Researcher: How does a nanobody grip a largely helical site where acidic and basic side chains lie beside hydrophobic ones? The target is a DUF2218 domain-containing protein from Cellvibrionaceae.

Target sequence: MQTWTSRAAVELPAPARTLRRLCKHFSHKVRAQWQETTGEVDFGIGVCEFHAEAGILHCLCRARSETDLQDIEETIERHLGPMSGLTGAPPTPRWQR

Starting nanobody: EVQLVESGGGVVQPGGSLRLSCAASGFTISERDMYWYRQAAGIERELIASIKKDGTTNYVDSVKGRFTISRDNSENTMYLQMNSLRAEDTGLYYCARITIFNRGGGPTPDEEFAYWGQGTLVTVSS

Predicted structure:
């Protein structure tokens, strides 16, 4: 059994707020839990853990296959702009494996 | 960038046939489960057929035996062969790559959890 993981650190003006908005948004569709600066979303095909610190949102994702991991990464990427309230180009994570 | 482009729709008489195509770019179609949906006027988008990455196909009862889903991996394209068409098959046909299914939701994912094409119109009229 293999677990595929990736991580990203995304610079955001309000990472804790973005974290809570992401988790709350996803909780209407999938299983999610969060606190002030931490969060976890279980997408079914895998899990992403979030941690906010000053100016930075950390994402740590894991899945049982590379394609599932990619689907999670893409889903997070599509939501970062809207959940951050940014009007310009959406923030793009640089995923490290 | 992930894109899906449907084509092959048109006007046919009842009992006729059409072949729809879904050209994919930005990903390898054979590595993903792929889906066909249709939407008639005033109705929610309806799942009609799927092909899993392992090649397993599934159909809803209303199209079973008349429609065949397939793919050509060398062309990165999925197909829907539609035979014995009926007036109730009229609608806008979409292909989809679904990433996340809603927990406890219906068979149609939110647009944010899938990639959709623009749709191709099929009209079955006498």
């Amino acid at each position: 059994m293999q677990t595929w993981t990736s991580r990203a650190a995304v610079e955001l003006p309000a990472p804790a707020r973005t974290l809570r908005r992401l988790c709350k948004h996803f909780s209407h569709k999938v299983r999610a839990q969060w606190q002030e600066t931490t969060g976890e979303v279980d997408f079914g095909i895998g899990v992403c853990e979030f941690h906010a610190e000053a100016g930075i949102l950390h994402c740590l994702c894991r899945a049982r296959s590379e394609t599932d991991l990619q689907d999670i990464e893409e889903t997070i990427e599509r939501h970062l702009g809207p959940m951050s309230g940014l009007t310009g180009a959406p923030p793009t994570p640089r995923w490290q494996r | 960038e992930v894109q899906l482009v449907e084509s092959g729709g048109g006007v046919v008489q009842p009992g006729g046939s059409l072949r729809l195509s879904c050209a994919a770019s930005g990903f390898t179609i054979s590595e993903r489960d792929m889906y066909w949906y249709r939407q008639a006027a005033g109705i929610e988008r309806e799942l009609i057929a799927s092909i899993k990455k392992d090649g397993t196909t599934n159909y809803v009862d209303s199209v079973k035996g008349r429609f065949t889903i397939s793919r050509d991996n060398s062309e990165n394209t999925m197909y829907l062969q539609m035979n014995s068409l009926r007036a109730e098959d009229t609608g806008l046909y979409y292909c989809a790559r679904i990433t996340i299914f809603n927990r406890g939701g219906g068979p149609t994912p939110d647009e944010e959890f899938a990639y959709w094409g623009q749709g191709t119109l099929v009209t079955v009229s006498s």

Modeller: It has to pair charges while covering nonpolar surface. All structures and outcomes here are predictions, with no measured affinities behind them. Numbering runs sequentially along each chain, not by an antibody scheme.

The binder starts with R32 in CDR1 and R97 in CDR3 forming salt bridges to the target's acidic patch, D71 and E74. Other CDR3 residues reach the target's hydrophobic F26, F43 and I45 and basic K29 and R78.

Researcher: How should the binder variant R32H/Y115W rank against the start, our first template?

Modeller: Below it in predicted binding, so the template stays. There, R32 hydrogen-bonds to target Q70 and the T67 backbone and pairs with D71, while Y115 in CDR3 hydrogen-bonds to target E74 and rests against R78. The variant cannot be placed reliably. Histidine's shorter reach and weaker charge, or the loss of tyrosine's hydroxyl, may be responsible.

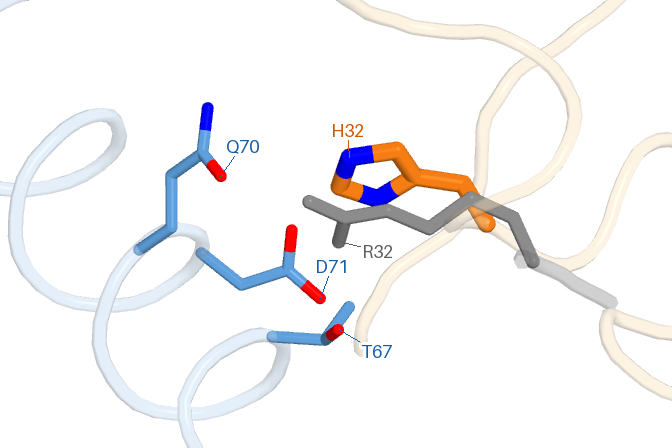
R32H is shown with the old side chain gray, the new one orange, and target T67, Q70 and D71 blue. The close-ups each come from a single predicted structure, whose polar contacts are dashed; some don't hold up in repeat predictions, and the text doesn't count them.

Researcher: Does T99L/E112D, in CDR3, improve or worsen binding?

Modeller: It improves predicted binding greatly and becomes the template. L99 lies against target D71, as threonine does. The shorter D112 keeps hydrogen bonds to target H25 and H79, but gives up packing against H25 and a backbone hydrogen bond to R78. These contacts don't explain so large a gain, and neither mutation can take sole credit.

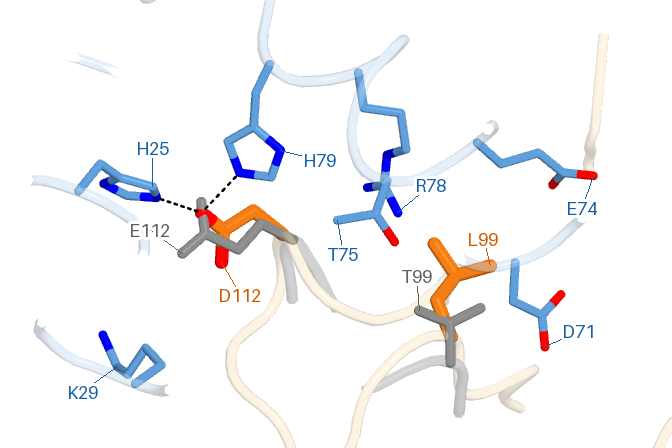
T99L and E112D are shown with target H25, D71, R78 and H79.

Researcher: In what direction, if any, would R103G/A114T move binding?

Modeller: Sharply downward, by prediction, so both are dropped. In CDR3, G103 loses arginine's backbone hydrogen bond to target K29, while T114 keeps alanine's to target R78. Binder D112 gains a salt bridge to target K29, but binder F113 leaves target H79. Glycine may loosen the loop, or branched threonine may fit poorly.

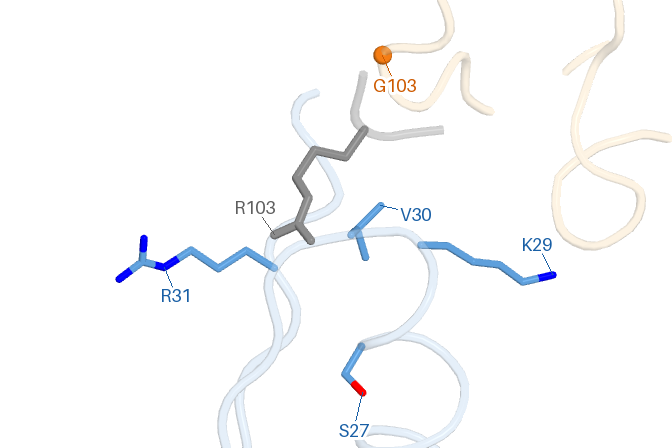
R103G is shown with target K29, V30 and R31.

Researcher: Does binding survive R103N/D112Q intact?

Modeller: No, it is predicted to weaken, and the template stands. N103 keeps the backbone bond to target K29, touches V30 and removes a positive charge near target R31. Q112 still lies against target H79 but no longer hydrogen-bonds to it or H25. Those histidines may prefer an acidic partner, though this round doesn't isolate that.

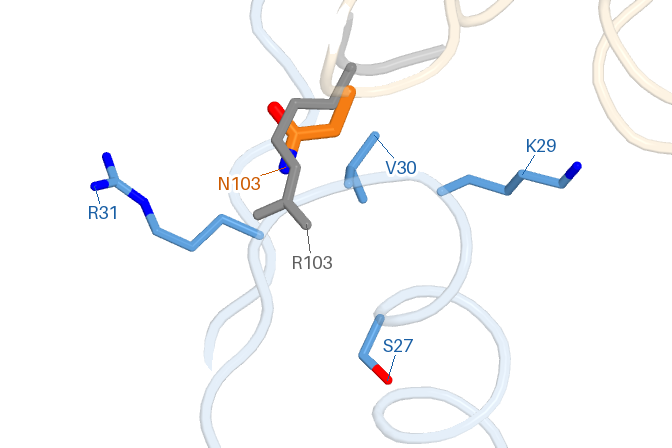
R103N is shown with target K29, V30 and R31.

Researcher: Where should R97K/F113Q rank against the template?

Modeller: Far below it in modelled binding, so neither is kept. K97 retains the salt bridge to target E74 but loses D71. The ring of binder F113 covers target F26, K29, T75 and H79, whereas Q113 only touches and hydrogen-bonds to K29. Lysine probably spans the acids less well than arginine's broad tip, and a polar amide is a poor substitute for an aromatic face.

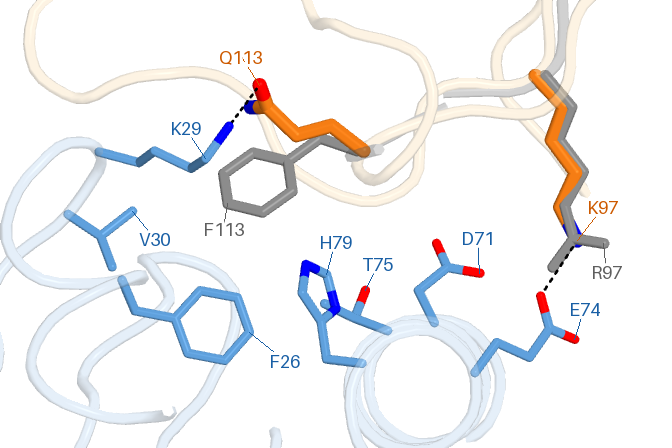
R97K and F113Q are shown with target F26, K29, D71, E74, T75 and H79.

Researcher: Can you tell me whether R32K/L99I improves or worsens binding?

Modeller: It worsens predicted binding severely, leaving the template unchanged. There, R32 engages target T67, Q70 and D71, and binder L99 also meets D71. The variant has no dependable placement. Charge and hydrophobicity are conserved, so I suspect shape: lysine offers fewer hydrogen-bonding directions, and isoleucine branches closer to the backbone.

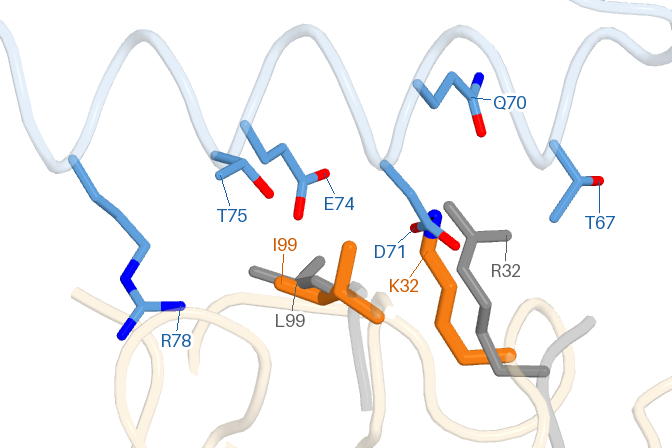
R32K and L99I are shown with target T67, Q70 and D71.

Researcher: Which way, if any, would R97K/N102Y move binding?

Modeller: Far downward in the prediction, so both are discarded. The template's R97 bridges target D71 and E74, while its N102 only grazes target K29. The variant's contacts are uncertain. A repeated setback with K97 points toward the arginine, although a bulky tyrosine in CDR3 could contribute.

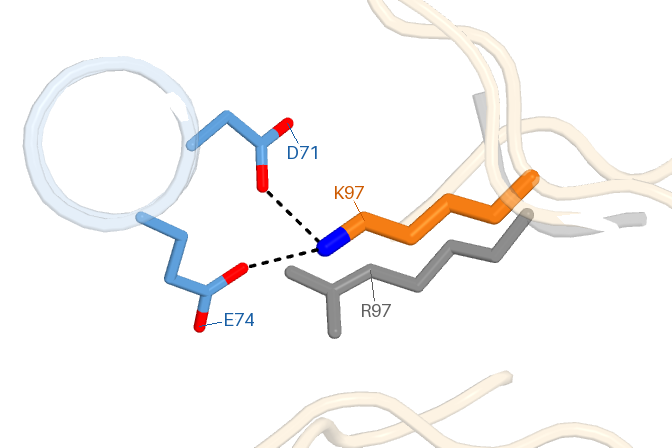
R97K is shown with target D71 and E74.

Researcher: Does binding come through T57I/I100L intact?

Modeller: No, it is expected to weaken, and the template stays. Binder position 57, in CDR2, makes no lasting target contact with either side chain. In CDR3, I100 sits against target F43, I45 and T75, while L100 meets target V30 and F43. That shift suggests the hydrophobic patch prefers isoleucine's shape, though an indirect effect of T57I remains possible.

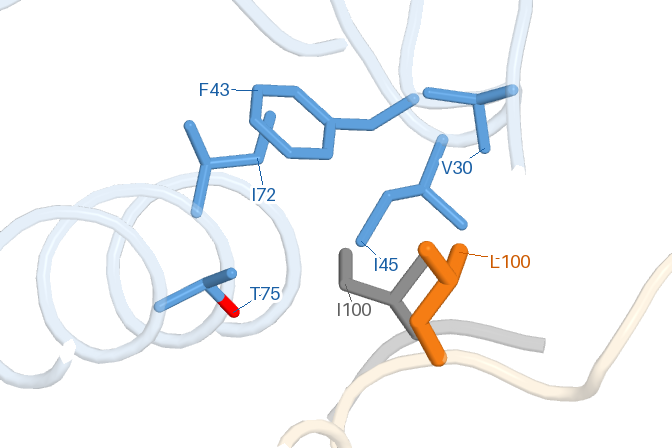
I100L is shown with target V30, F43, I45 and T75.

Researcher: How should F101P/E111S/D112E rank against the template?

Modeller: Above it in predicted binding, so all three carry forward. F101 only brushes target V30, whereas P101 settles against target I45. S111 keeps a backbone hydrogen bond to target R78. E112 retains the histidine bonds and regains packing against target H25 and its own backbone bond to R78. Proline may also stiffen CDR3 usefully, but the contributions can't be separated. Binder R103 loses its backbone bond to target K29, so that bond looks dispensable.

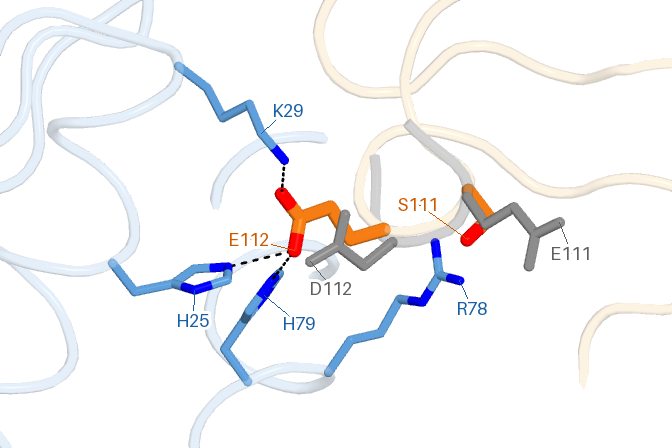
E111S and D112E are shown with target H25, K29, R78 and H79.

Researcher: Does R103S/D110A improve or worsen binding?

Modeller: It improves computed binding and becomes the template. R103 skims target R31, while S103 skims target K29. A110 still rests against that lysine but loses aspartate's salt bridge. Binder F113 regains target H79, and binder E112 loses its histidine hydrogen bonds. Less positive charge near target R31 may help, but the contacts don't clearly explain the gain.

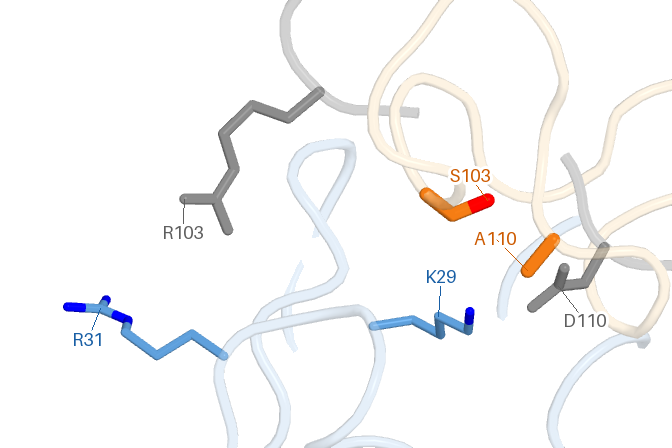
R103S and D110A are shown with target K29 and R31.

Researcher: In what direction, if any, would R97I/F113L shift binding?

Modeller: Steeply downward, as modelled, so neither is adopted. No trustworthy arrangement emerges for the variant. Isoleucine cannot reproduce R97's salt bridges to target D71 and E74, and leucine offers less surface than F113 spreads over target F26, K29, T75 and H79. Either loss could account for the drop.

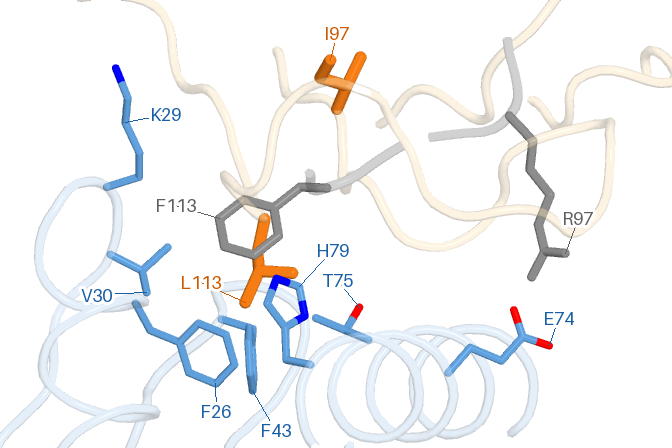
R97I and F113L are shown with target F26, K29, E74, T75 and H79.

Researcher: Does binding survive A110D/E112D intact?

Modeller: Yes, it is predicted to be about the same, so the template is retained. D110 trades alanine's packing for a salt bridge to target K29. D112 also pairs with that lysine, hydrogen-bonds to target H25 and stays against H79, but loses the backbone bond to R78. The added salt bridges bring no net benefit, perhaps because charged groups must shed water to pair.

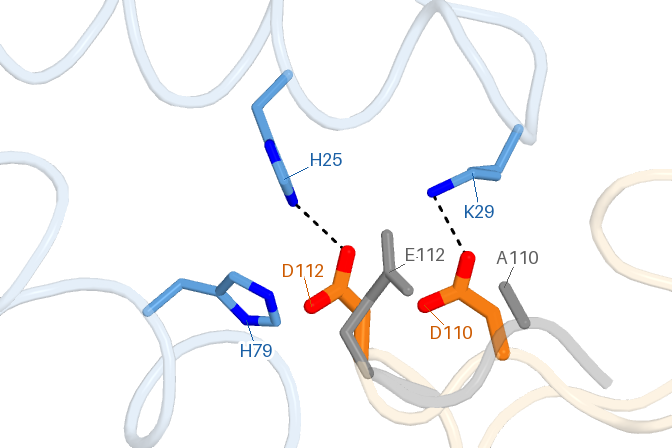
A110D and E112D are shown with target H25, K29 and H79.

Researcher: Where should L99T/A110F rank against the template?

Modeller: Roughly level in predicted binding, so the template stays. T99 keeps leucine's contact with target D71 but not R78, and F110 lies against target K29 as alanine does. Binder E112 gains a hydrogen bond to target H25, while binder F113 loses target H79. Both mutations may be tolerated, or their effects may cancel.

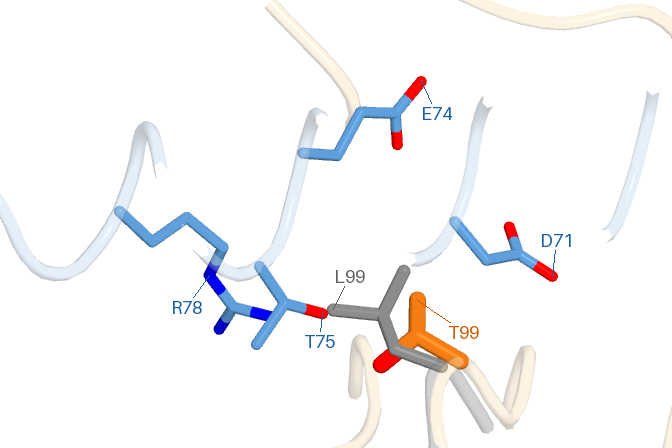
L99T is shown with target D71, E74, T75 and R78.

Researcher: Would I100S/P101K improve or worsen binding?

Modeller: It worsens modelled binding greatly and is set aside. In the template, I100 covers target F43, I45 and T75, with binder P101 also against I45. The variant's position is unresolved, but a small polar residue and a charged one are plausibly poor partners for that largely nonpolar surface.

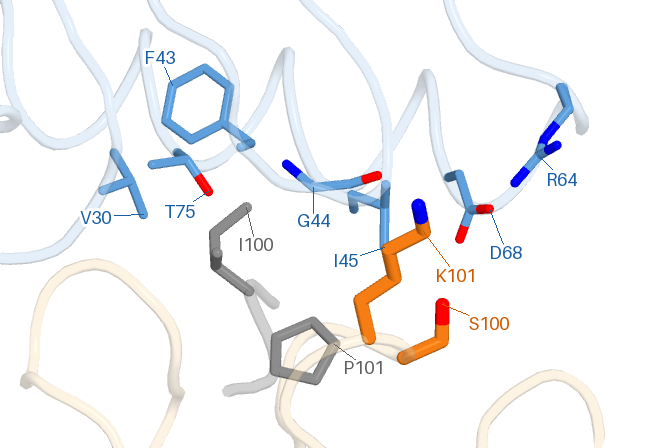
I100S and P101K, laid onto the template's pose, are shown with target F43, I45 and T75.

Researcher: Which way, if any, would L99K/S103Y/Y115K move binding?

Modeller: Strongly downward, by prediction, so none carries forward. K99 keeps contact with target D71 but not R78, and Y103, like serine, only grazes target K29. K115 scarcely reaches target E74, losing tyrosine's hydrogen bond there and its packing against R78. Binder R32 also loses target T67 and Q70, and binder R97 loses target E74. Extra lysines may disturb the arginines already serving the acidic patch.

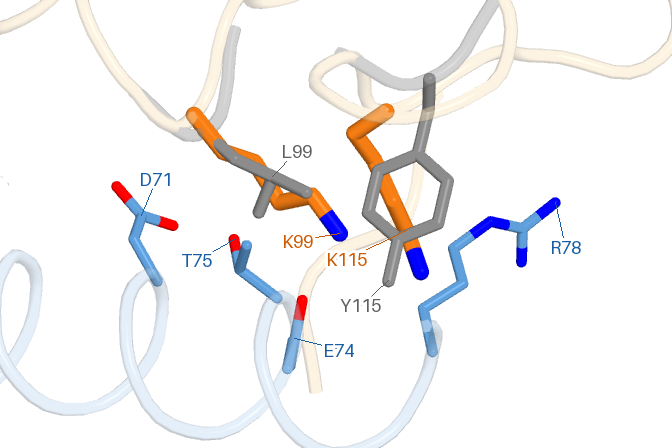
L99K and Y115K are shown with target D71, E74, T75 and R78.

Researcher: Does binding come through R97P/S103G/A114R intact?

Modeller: No, it is predicted to weaken greatly, and the template holds. There, R97 pairs with target D71 and E74, binder S103 brushes target K29, and binder A114 makes a backbone hydrogen bond to target R78. The variant's own contacts can't be trusted. Proline removes the pairing charge, glycine may loosen the loop, and R114 may repel target R78.

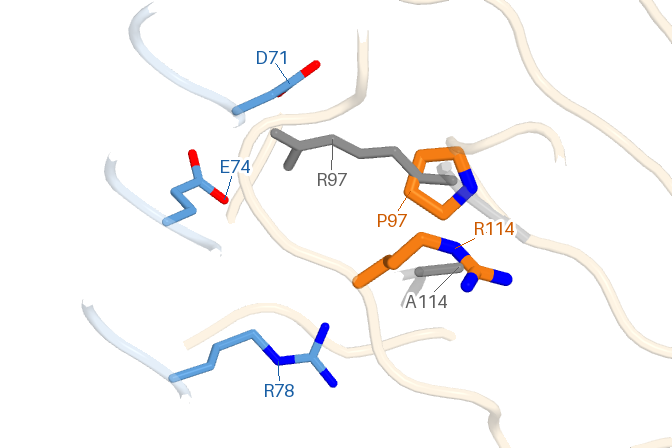
R97P and A114R, laid onto the template's pose, are shown with target D71, E74 and R78.

Researcher: Which design ranks best overall?

Modeller: The one carrying T99L/F101P/R103S/D110A/E111S, with position 112 back at glutamate. Its predicted binding is far better than the start's, and its interface is modelled with confidence.

Its sequence: EVQLVESGGGVVQPGGSLRLSCAASGFTISERDMYWYRQAAGIERELIASIKKDGTTNYVDSVKGRFTISRDNSENTMYLQMNSLRAEDTGLYYCARILIPNSGGGPTPASEFAYWGQGTLVTVSS

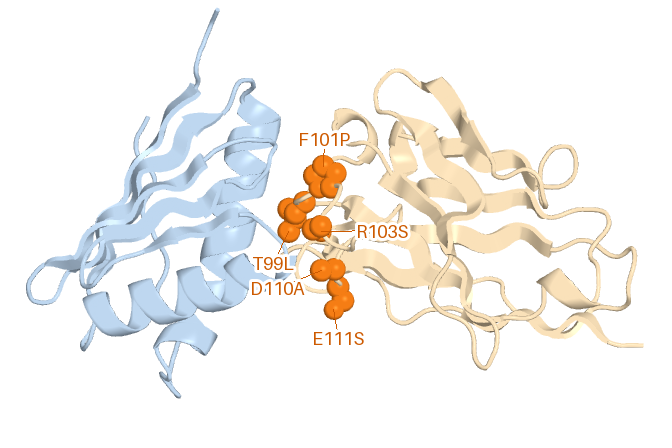
The whole final complex is shown with the target pale blue, the binder pale orange and side chains that differ from the start as orange spheres.

Researcher: What does this target want from a binder?

Modeller: Every round combines mutations, so single-position preferences are inferences. The predictions favor arginines at binder positions 32 and 97 for the target's acidic patch, with tyrosine at 115 reaching target E74 and R78. They favor isoleucine at 100 and proline at 101 over the target's F43 and I45 patch, and phenylalanine at 113 against target F26, K29, T75 and H79.

Elsewhere in the binder, 99 appears to accept leucine or threonine, 112 either acid, and 110 alanine, aspartate or phenylalanine. Serine at 103 and alanine at 114 suit the best design. Glycine at 103 and larger residues at 114 fare badly, though they only appear together. The predictions argue against replacing either key arginine, even with lysine, crowding more positive charge around the acidic patch, or putting polar side chains at binder positions 100 and 113.